The binder covers a mostly helical surface of FlgC, a bacterial flagellar basal-body rod protein, where methionine, isoleucine and other nonpolar side chains lie among charged and polar ones.

Target sequence: MRIGSLADAMRYSATGLTAERSRMDVISTNLANANSIARKGEEGYRRRLVSLTSTESGVAIESIKPDMKTAFQEKYEPGHDYANDRGYITMSNIDPISEMVDMIGASRAYEANIAAFNTAKGMQNSALQIGKA

Starting minibinder, 64 residues: MSAEEIFRNLKQSLRDNGFDDLLDAVMNPEPVEFPSAYIDPDGRMHMIMKDPDGNVYEVSFPVR

Predicted structure:
Amino acid sequence: MRIGSLADAMRYSATGLTAERSRMDVISTNLANANSIARKGEEGYRRRLVSLTSTESGVAIESIKPDMKTAFQEKYEPGHDYANDRGYITMSNIDPISEMVDMIGASRAYEANIAAFNTAKGMQNSALQIGKA
Amino acid sequence: MSAEEIFRNLKQSLRDNGFDDLLDAVMNPEPVEFPSAYIDPDGRMHMIMKDPDGNVYEVSFPVR
């Protein structure tokens, strides 16, 4: 895709807005599940990882995949219904610090795409006004 | 709770506590550190945050 026209720049930025909003939704879902407790004998909730890609038409989500590498958190709660025979519960593999880093980054990227879109739109409007003469 | 609401709650907590330098760092592309964080049973995030100057803050806000 050429980024030689203001319309193309606006379209590219709009795809970035959509992609970053989706990334933010995944982050909020991870945070909502960070303290979830696995049923006895089951795996914990796995953090969802978002990959973005650039295409000729803009930015898109490439994949949303579970994190298969990070170990689940375990907590000693022997009185809990889901505690194993050793008294441990299995929780998610979501690190709240990592999610907050990602959330702030995604929020900043989202705002940058809004600013880029509005700049391109303003330039397009100015070019149309000049052309009226 | 959406990510936009979570981020808004973080910023409001910083405003309510008068942590203006940290709020500015969070709203701009400046390095902010989180040496520790956890979510309590009530759905609140509790974080230790550091601004670019190394000042340390205790911050709490809802995430659920």
């Amino acid at each position: 895709m050429r980024i030689g026209s203001l319309a193309d720049a606006m379209r590219y930025s709009a795809t970035g807005l959509t992609a970053e909003r989706s990334r933010m939704d995944v982050i909020s879902t991870n945070l909502a599940n960070a303290n979830s407790i696995a049923r006895k004998g089951e795996e914990g909730y796995r953090r969802r990882l978002v990959s973005l890609t650039s295409t000729e038409s803009g930015v898109a989500i490439e994949s949303i995949k579970p994190d298969m590498k990070t170990a689940f958190q375990e907590k000693y709660e022997p009185g809990h219904d889901y505690a194993n025979d050793r008294g441990y519960i299995t929780m998610s593999n979501i690190d709240p610090i990592s999610e907050m880093v990602d959330m702030i980054g995604a929020s900043r990227a989202y705002e940058a795409n809004i600013a880029a879109f509005n700049t391109a739109k303003g330039m397009q409007n100015s070019a149309l006004q000049i052309g009226k003469a | 709770m959406s990510a936009e609401e979570i981020f808004r709650n973080l910023k409001q907590s910083l405003r309510d506590n008068g942590f203006d330098d940290l709020l500015d760092a969070v709203m701009n592309p400046e390095p902010v550190e989180f040496p520790s964080a956890y979510i309590d049973p009530d759905g609140r995030m509790h974080m230790i945050m550091k601004d670019p100057d190394g000042n340390v803050y205790e911050v709490s806000f809802p995430v659920r």

All structures and effects on binding described here are computed, not measured. Each mutant is built on and compared with the reference, the best design up to that point. Mutations always refer to the binder.

## V26L

Binder V26, in helix 2, hydrogen-bonds through its backbone to target R108. V26L appears inconsequential for predicted binding and is not kept. Leucine retains that bond and reaches target I104, but binder A25 and E30 lose their backbone bonds to R108, which may cancel the gain.

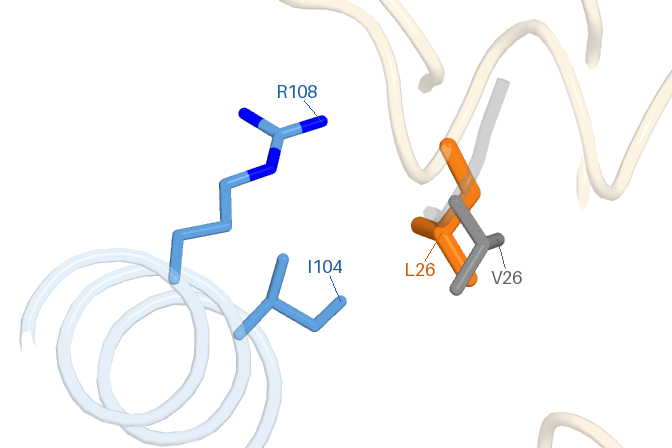
V26L beside target I104 and R108, with the old side chain gray, the new one orange and target residues blue. In every panel, a dashed line is a polar contact in that particular model; the text follows the consensus of the predictions, so the two can differ.

## L10E/F34D

L10 in helix 1 grazes target M100 and I104, while loop residue F34 rests against V101 and I104. Should L10E/F34D be adopted, the target is expected to be held far more weakly, so the reference stands. No reliable bound arrangement emerges. Burying carboxylates against nonpolar side chains is probably costly, though either mutation could be responsible.

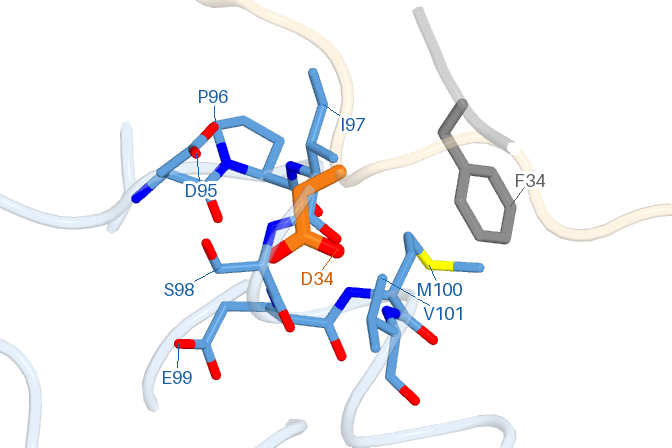
F34D laid onto the reference pose, with target residues D95 through V101.

## V26K/F61V

The V26 backbone bonds to target R108, and F61 in strand 3 lies against target M100. In this model, V26K/F61V appears to leave the binder much worse at binding, and it is dropped. Its placement is uncertain. Lysine might be repelled by R108, or valine might be too short to cover M100.

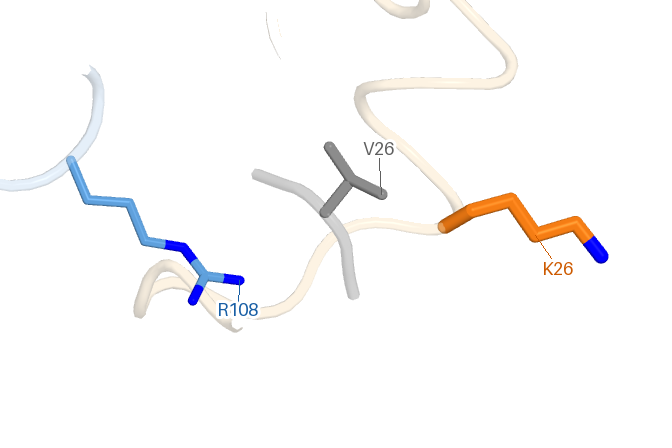
V26K laid onto the reference pose, near target R108.

## I6A/R64Y

I6 in helix 1 contacts target S28 and M103, and the terminal R64 leans on target A32. All told, the I6A/R64Y mutant is predicted to bind far more weakly and is set aside. The complex cannot be modelled with confidence. Alanine plausibly leaves a gap under helix 1, although the tyrosine may also contribute.

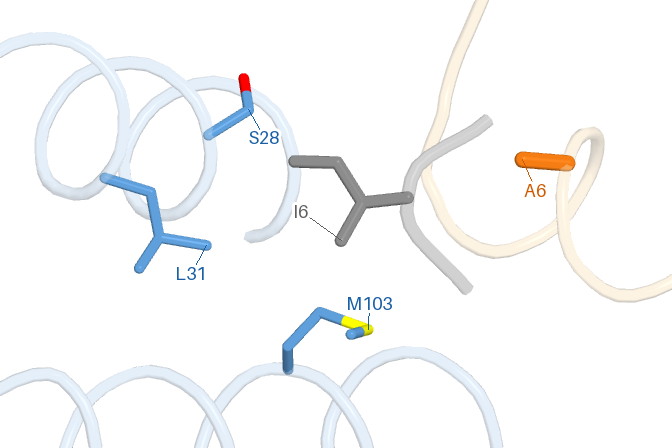
I6A laid onto the reference pose, with target S28, L31 and M103.

## N28A

N28 in helix 2 makes a backbone hydrogen bond to target R108. N28A makes the binder bind better in the prediction, and the mutant becomes the reference. Alanine keeps the same bond, so the contacts do not explain the gain. Its greater helix propensity may steady this segment.

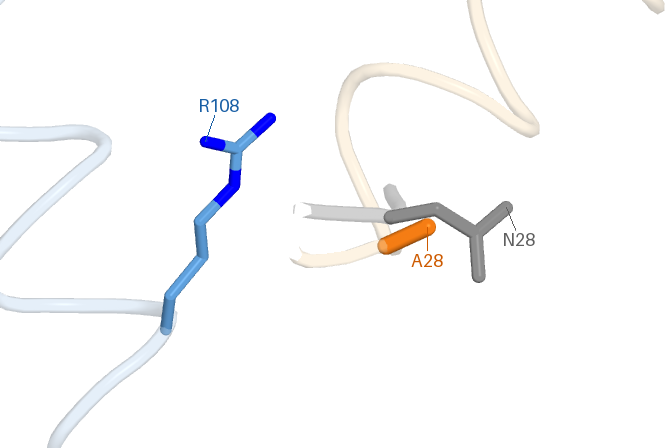
N28A next to target R108.

## F7W/R64A

F7 in helix 1 sits against target S107, and R64 against target A32. F7W/R64A appears beneficial to predicted binding, and both mutations are carried forward. Tryptophan spans target I104 and S107 and hydrogen-bonds to E111, which also gains a salt bridge from binder K11. A64 only brushes A32. The larger ring with its NH donor is the likelier cause, but it is not tested alone.

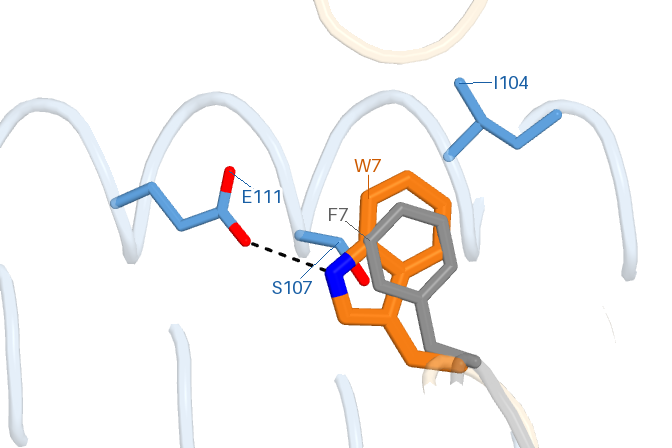
F7W with target I104, S107 and E111.

## A3L/F34Y

A3 in helix 1 nestles against target M24 and M103, and F34 here covers target M100, V101 and I104. With A3L/F34Y, the target is expected to be held far more weakly, so neither is adopted. No dependable pose is found. Leucine may overfill a tight space, or the tyrosine hydroxyl may lack a partner in nonpolar surroundings.

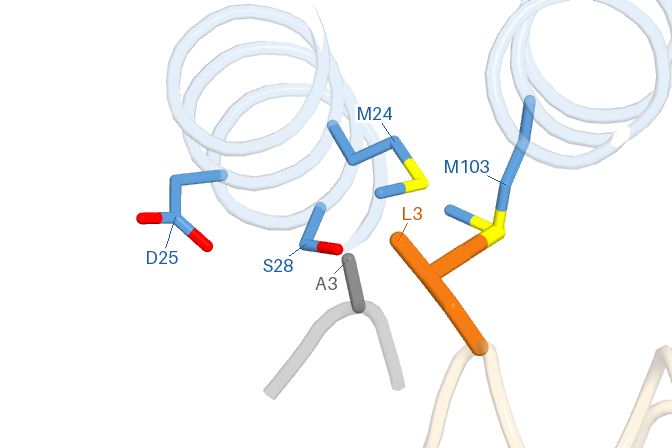
A3L with target M24, D25, S28 and M103.

## E30D/A37V

Loop residue E30 bonds through its backbone to target R108, and A37 in strand 1 touches target P96 and I97. In this model, E30D/A37V appears to leave the binder much worse at binding, and the reference is unchanged. Both new residues keep those contacts, but binder I39 and M45 come away from P96. The branched valine may prop the sheet off the target.

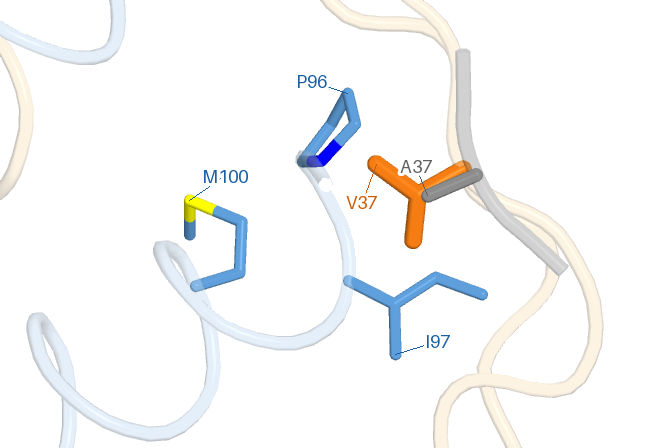
A37V with target P96, I97 and M100.

## L10F/P29G

L10 now rests on target I104, while loop residue P29 skims target R108. All told, the L10F/P29G mutant is predicted to bind more strongly and becomes the reference. Phenylalanine covers both M100 and I104 of the target, and glycine stays marginal. Binder V26 gains contact with I104, and M27 forms a backbone bond to R108 as A25, A28 and E30 lose theirs. Fuller nonpolar packing, a rearranged loop or both could account for the gain.

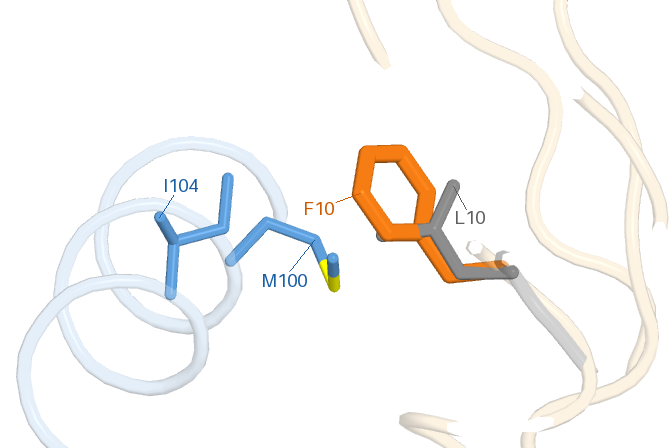
L10F with target M100 and I104.

## F19H

Loop residue F19 has no lasting contact with the target. F19H makes essentially no difference to computed binding and is not kept. Histidine does not engage the target either, which probably explains the tolerance.

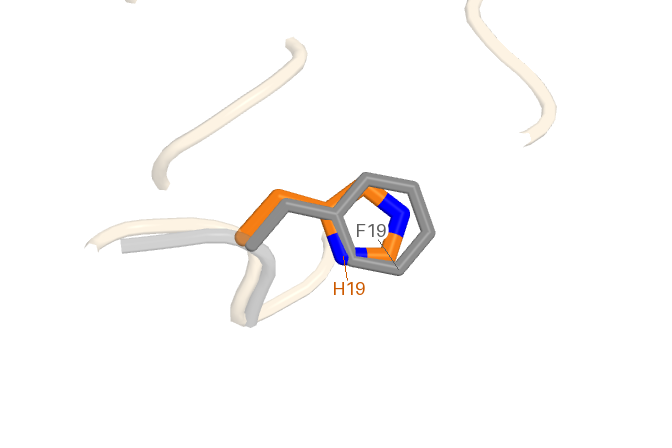
F19H, with no target residue near enough to draw.

## E4L/K11R

In helix 1, E4 lies against target R21 and forms a salt bridge with it, while K11 pairs with target E111. E4L/K11R appears inconsequential for predicted binding, so the reference stays. Arginine preserves the bridge to E111, and leucine touches target R21, M24 and Y110. The added packing may make up for the lost charge pair.

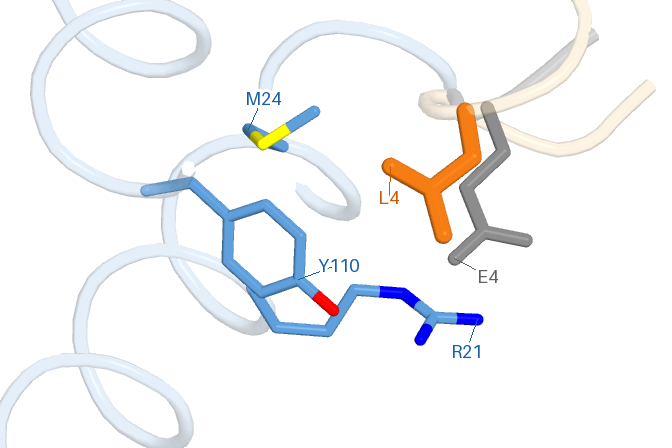
E4L with target R21, M24 and Y110.

## W7H/F34M

W7 covers target I104 and S107 and bonds to E111, while F34 contacts target I97, V101 and I104. Should W7H/F34M be adopted, the target is expected to be held far more weakly, and the pair is dropped. Histidine touches and hydrogen-bonds to S107 but misses I104 and E111. Methionine retains only V101, and binder M27 loses its bond to target R108. Both replacements seem too small to cover what the large rings do.

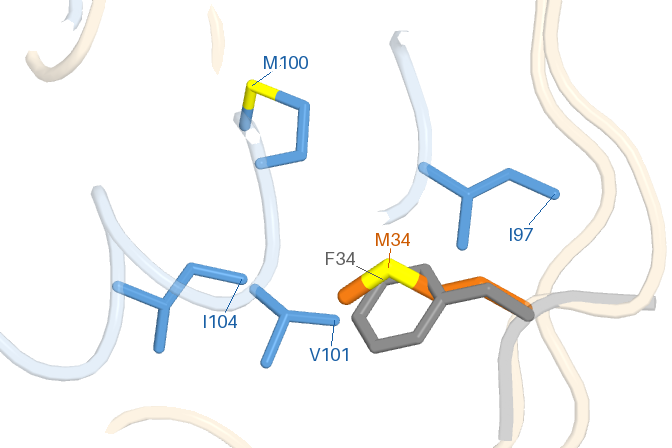
F34M with target I97, M100, V101 and I104.

## A37W

A37 sits against target I97. In this model, A37W appears to leave the binder much worse at binding, and alanine stays. The new ring contacts target P96 and I97, and binder W7 gains packing against E111. However, binder I39 loses its hold on target L31 and N35, and binder V26 leaves I104. As with valine, extra bulk here seems to displace neighboring contacts.

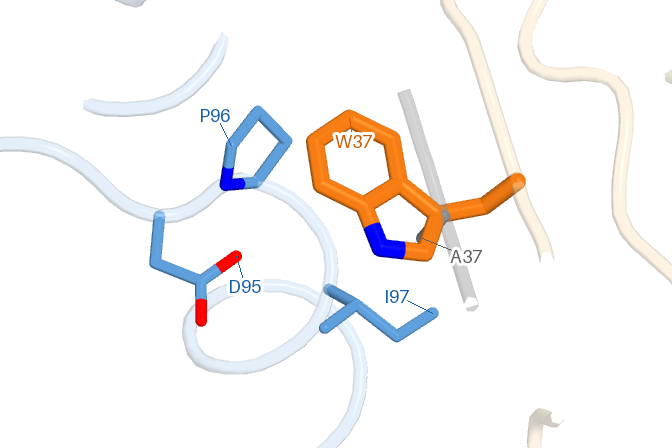
A37W with target D95, P96 and I97.

## F10L/M27D

F10 covers target M100 and I104, and M27 in helix 2 bonds through its backbone to target R108. All told, the F10L/M27D mutant is predicted to bind far more weakly and is not kept. Leucine only grazes M100, and aspartate makes no consistent contact. Binder V26 and F34 lose target I104 and I97 respectively, although A37 gains P96. Thinner packing at position 10 is a likely cause, and aspartate may also unsettle helix 2.

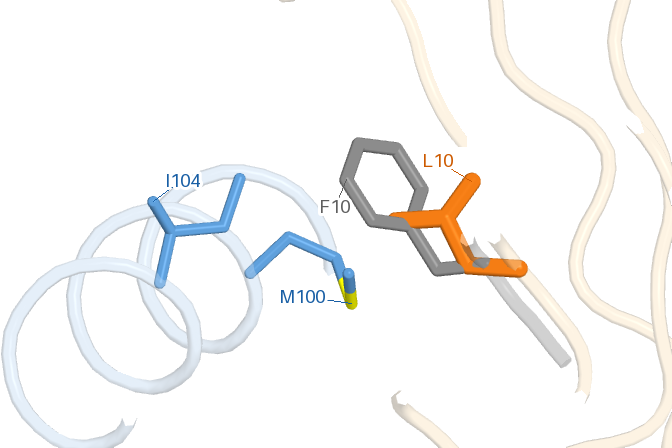
F10L with target M100 and I104.

## F10M/V63S

F10 lies over target M100 and I104, and V63, near the binder's end, brushes target L31. F10M/V63S makes the binder bind worse in the prediction, so the reference holds. Serine remains marginal, while methionine keeps I104 but not M100. Again binder V26 loses I104 and A37 gains P96. A flexible chain probably fills this site less well than a ring.

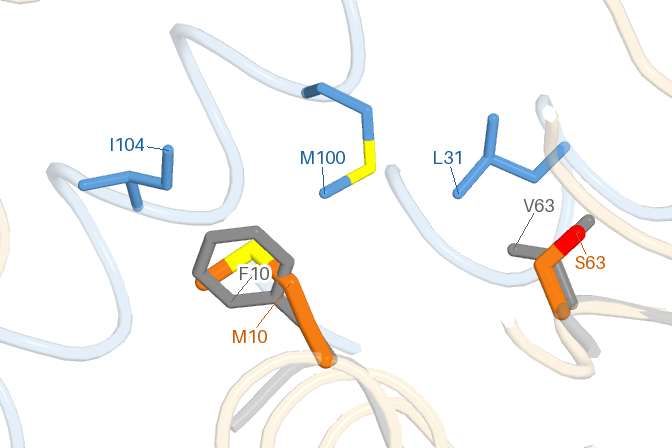
F10M/V63S with target L31, M100 and I104.

## I39Y

I39 in strand 1 contacts target L31 and P96, and its backbone bonds to N35. I39Y appears strongly detrimental to predicted binding and is not adopted. Tyrosine keeps the N35 bond, adds one to the L31 backbone and touches target A34, N35 and P96. Binder I6 and W7 gain packing against M100 and E111, but F10 loses M100, V26 loses I104 and M27 loses its bond to R108. The longer side chain may shift the binder, trading central contacts for local ones.

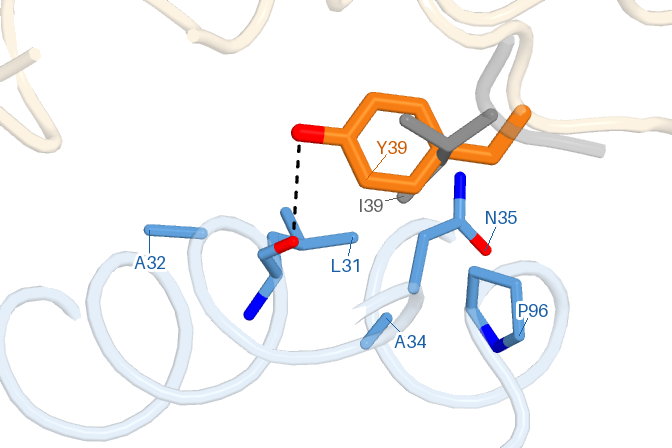
I39Y with target L31, A32, A34, N35 and P96.

## What FlgC wants from a binder

The best design of the series carries F7W/L10F/N28A/P29G/R64A. It is predicted to bind far better than the start, with a confidently modelled interface.

Final sequence: MSAEEIWRNFKQSLRDNGFDDLLDAVMAGEPVEFPSAYIDPDGRMHMIMKDPDGNVYEVSFPVA

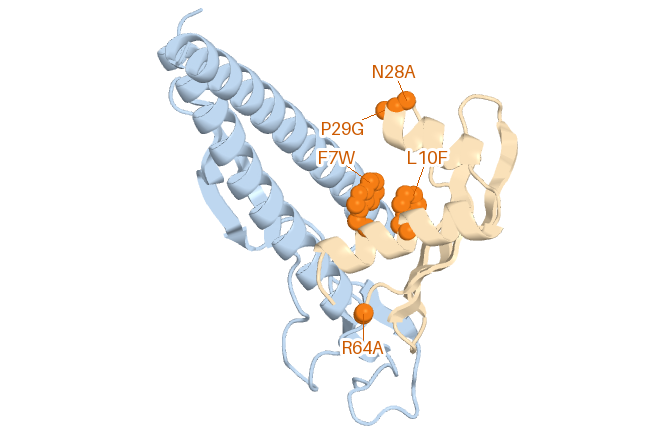
The final complex, with the target pale blue, the binder pale orange and side chains that differ from the start as orange spheres.

The predictions favor broad nonpolar coverage of target I97, M100, V101 and I104, supplied by binder F10 and F34 with support from V26, M45, M47 and F61. Tryptophan suits position 7, where it both packs and bonds to target E111, alongside lysine or arginine at 11. Isoleucines at 6 and 39 cover the region around target L31, while binder backbone groups engage target R108 and N35. Positions 4 and 19 tolerate the changes tried.

The predictions also favor a close fit: alanine at 37, isoleucine over tyrosine at 39, and probably alanine at 3. They argue against extra bulk at those sites, charges facing the nonpolar patch, and smaller side chains at 6, 7, 10, 34 or 61. The evidence is most direct for 37 and 39, since the other warnings rest on paired mutations.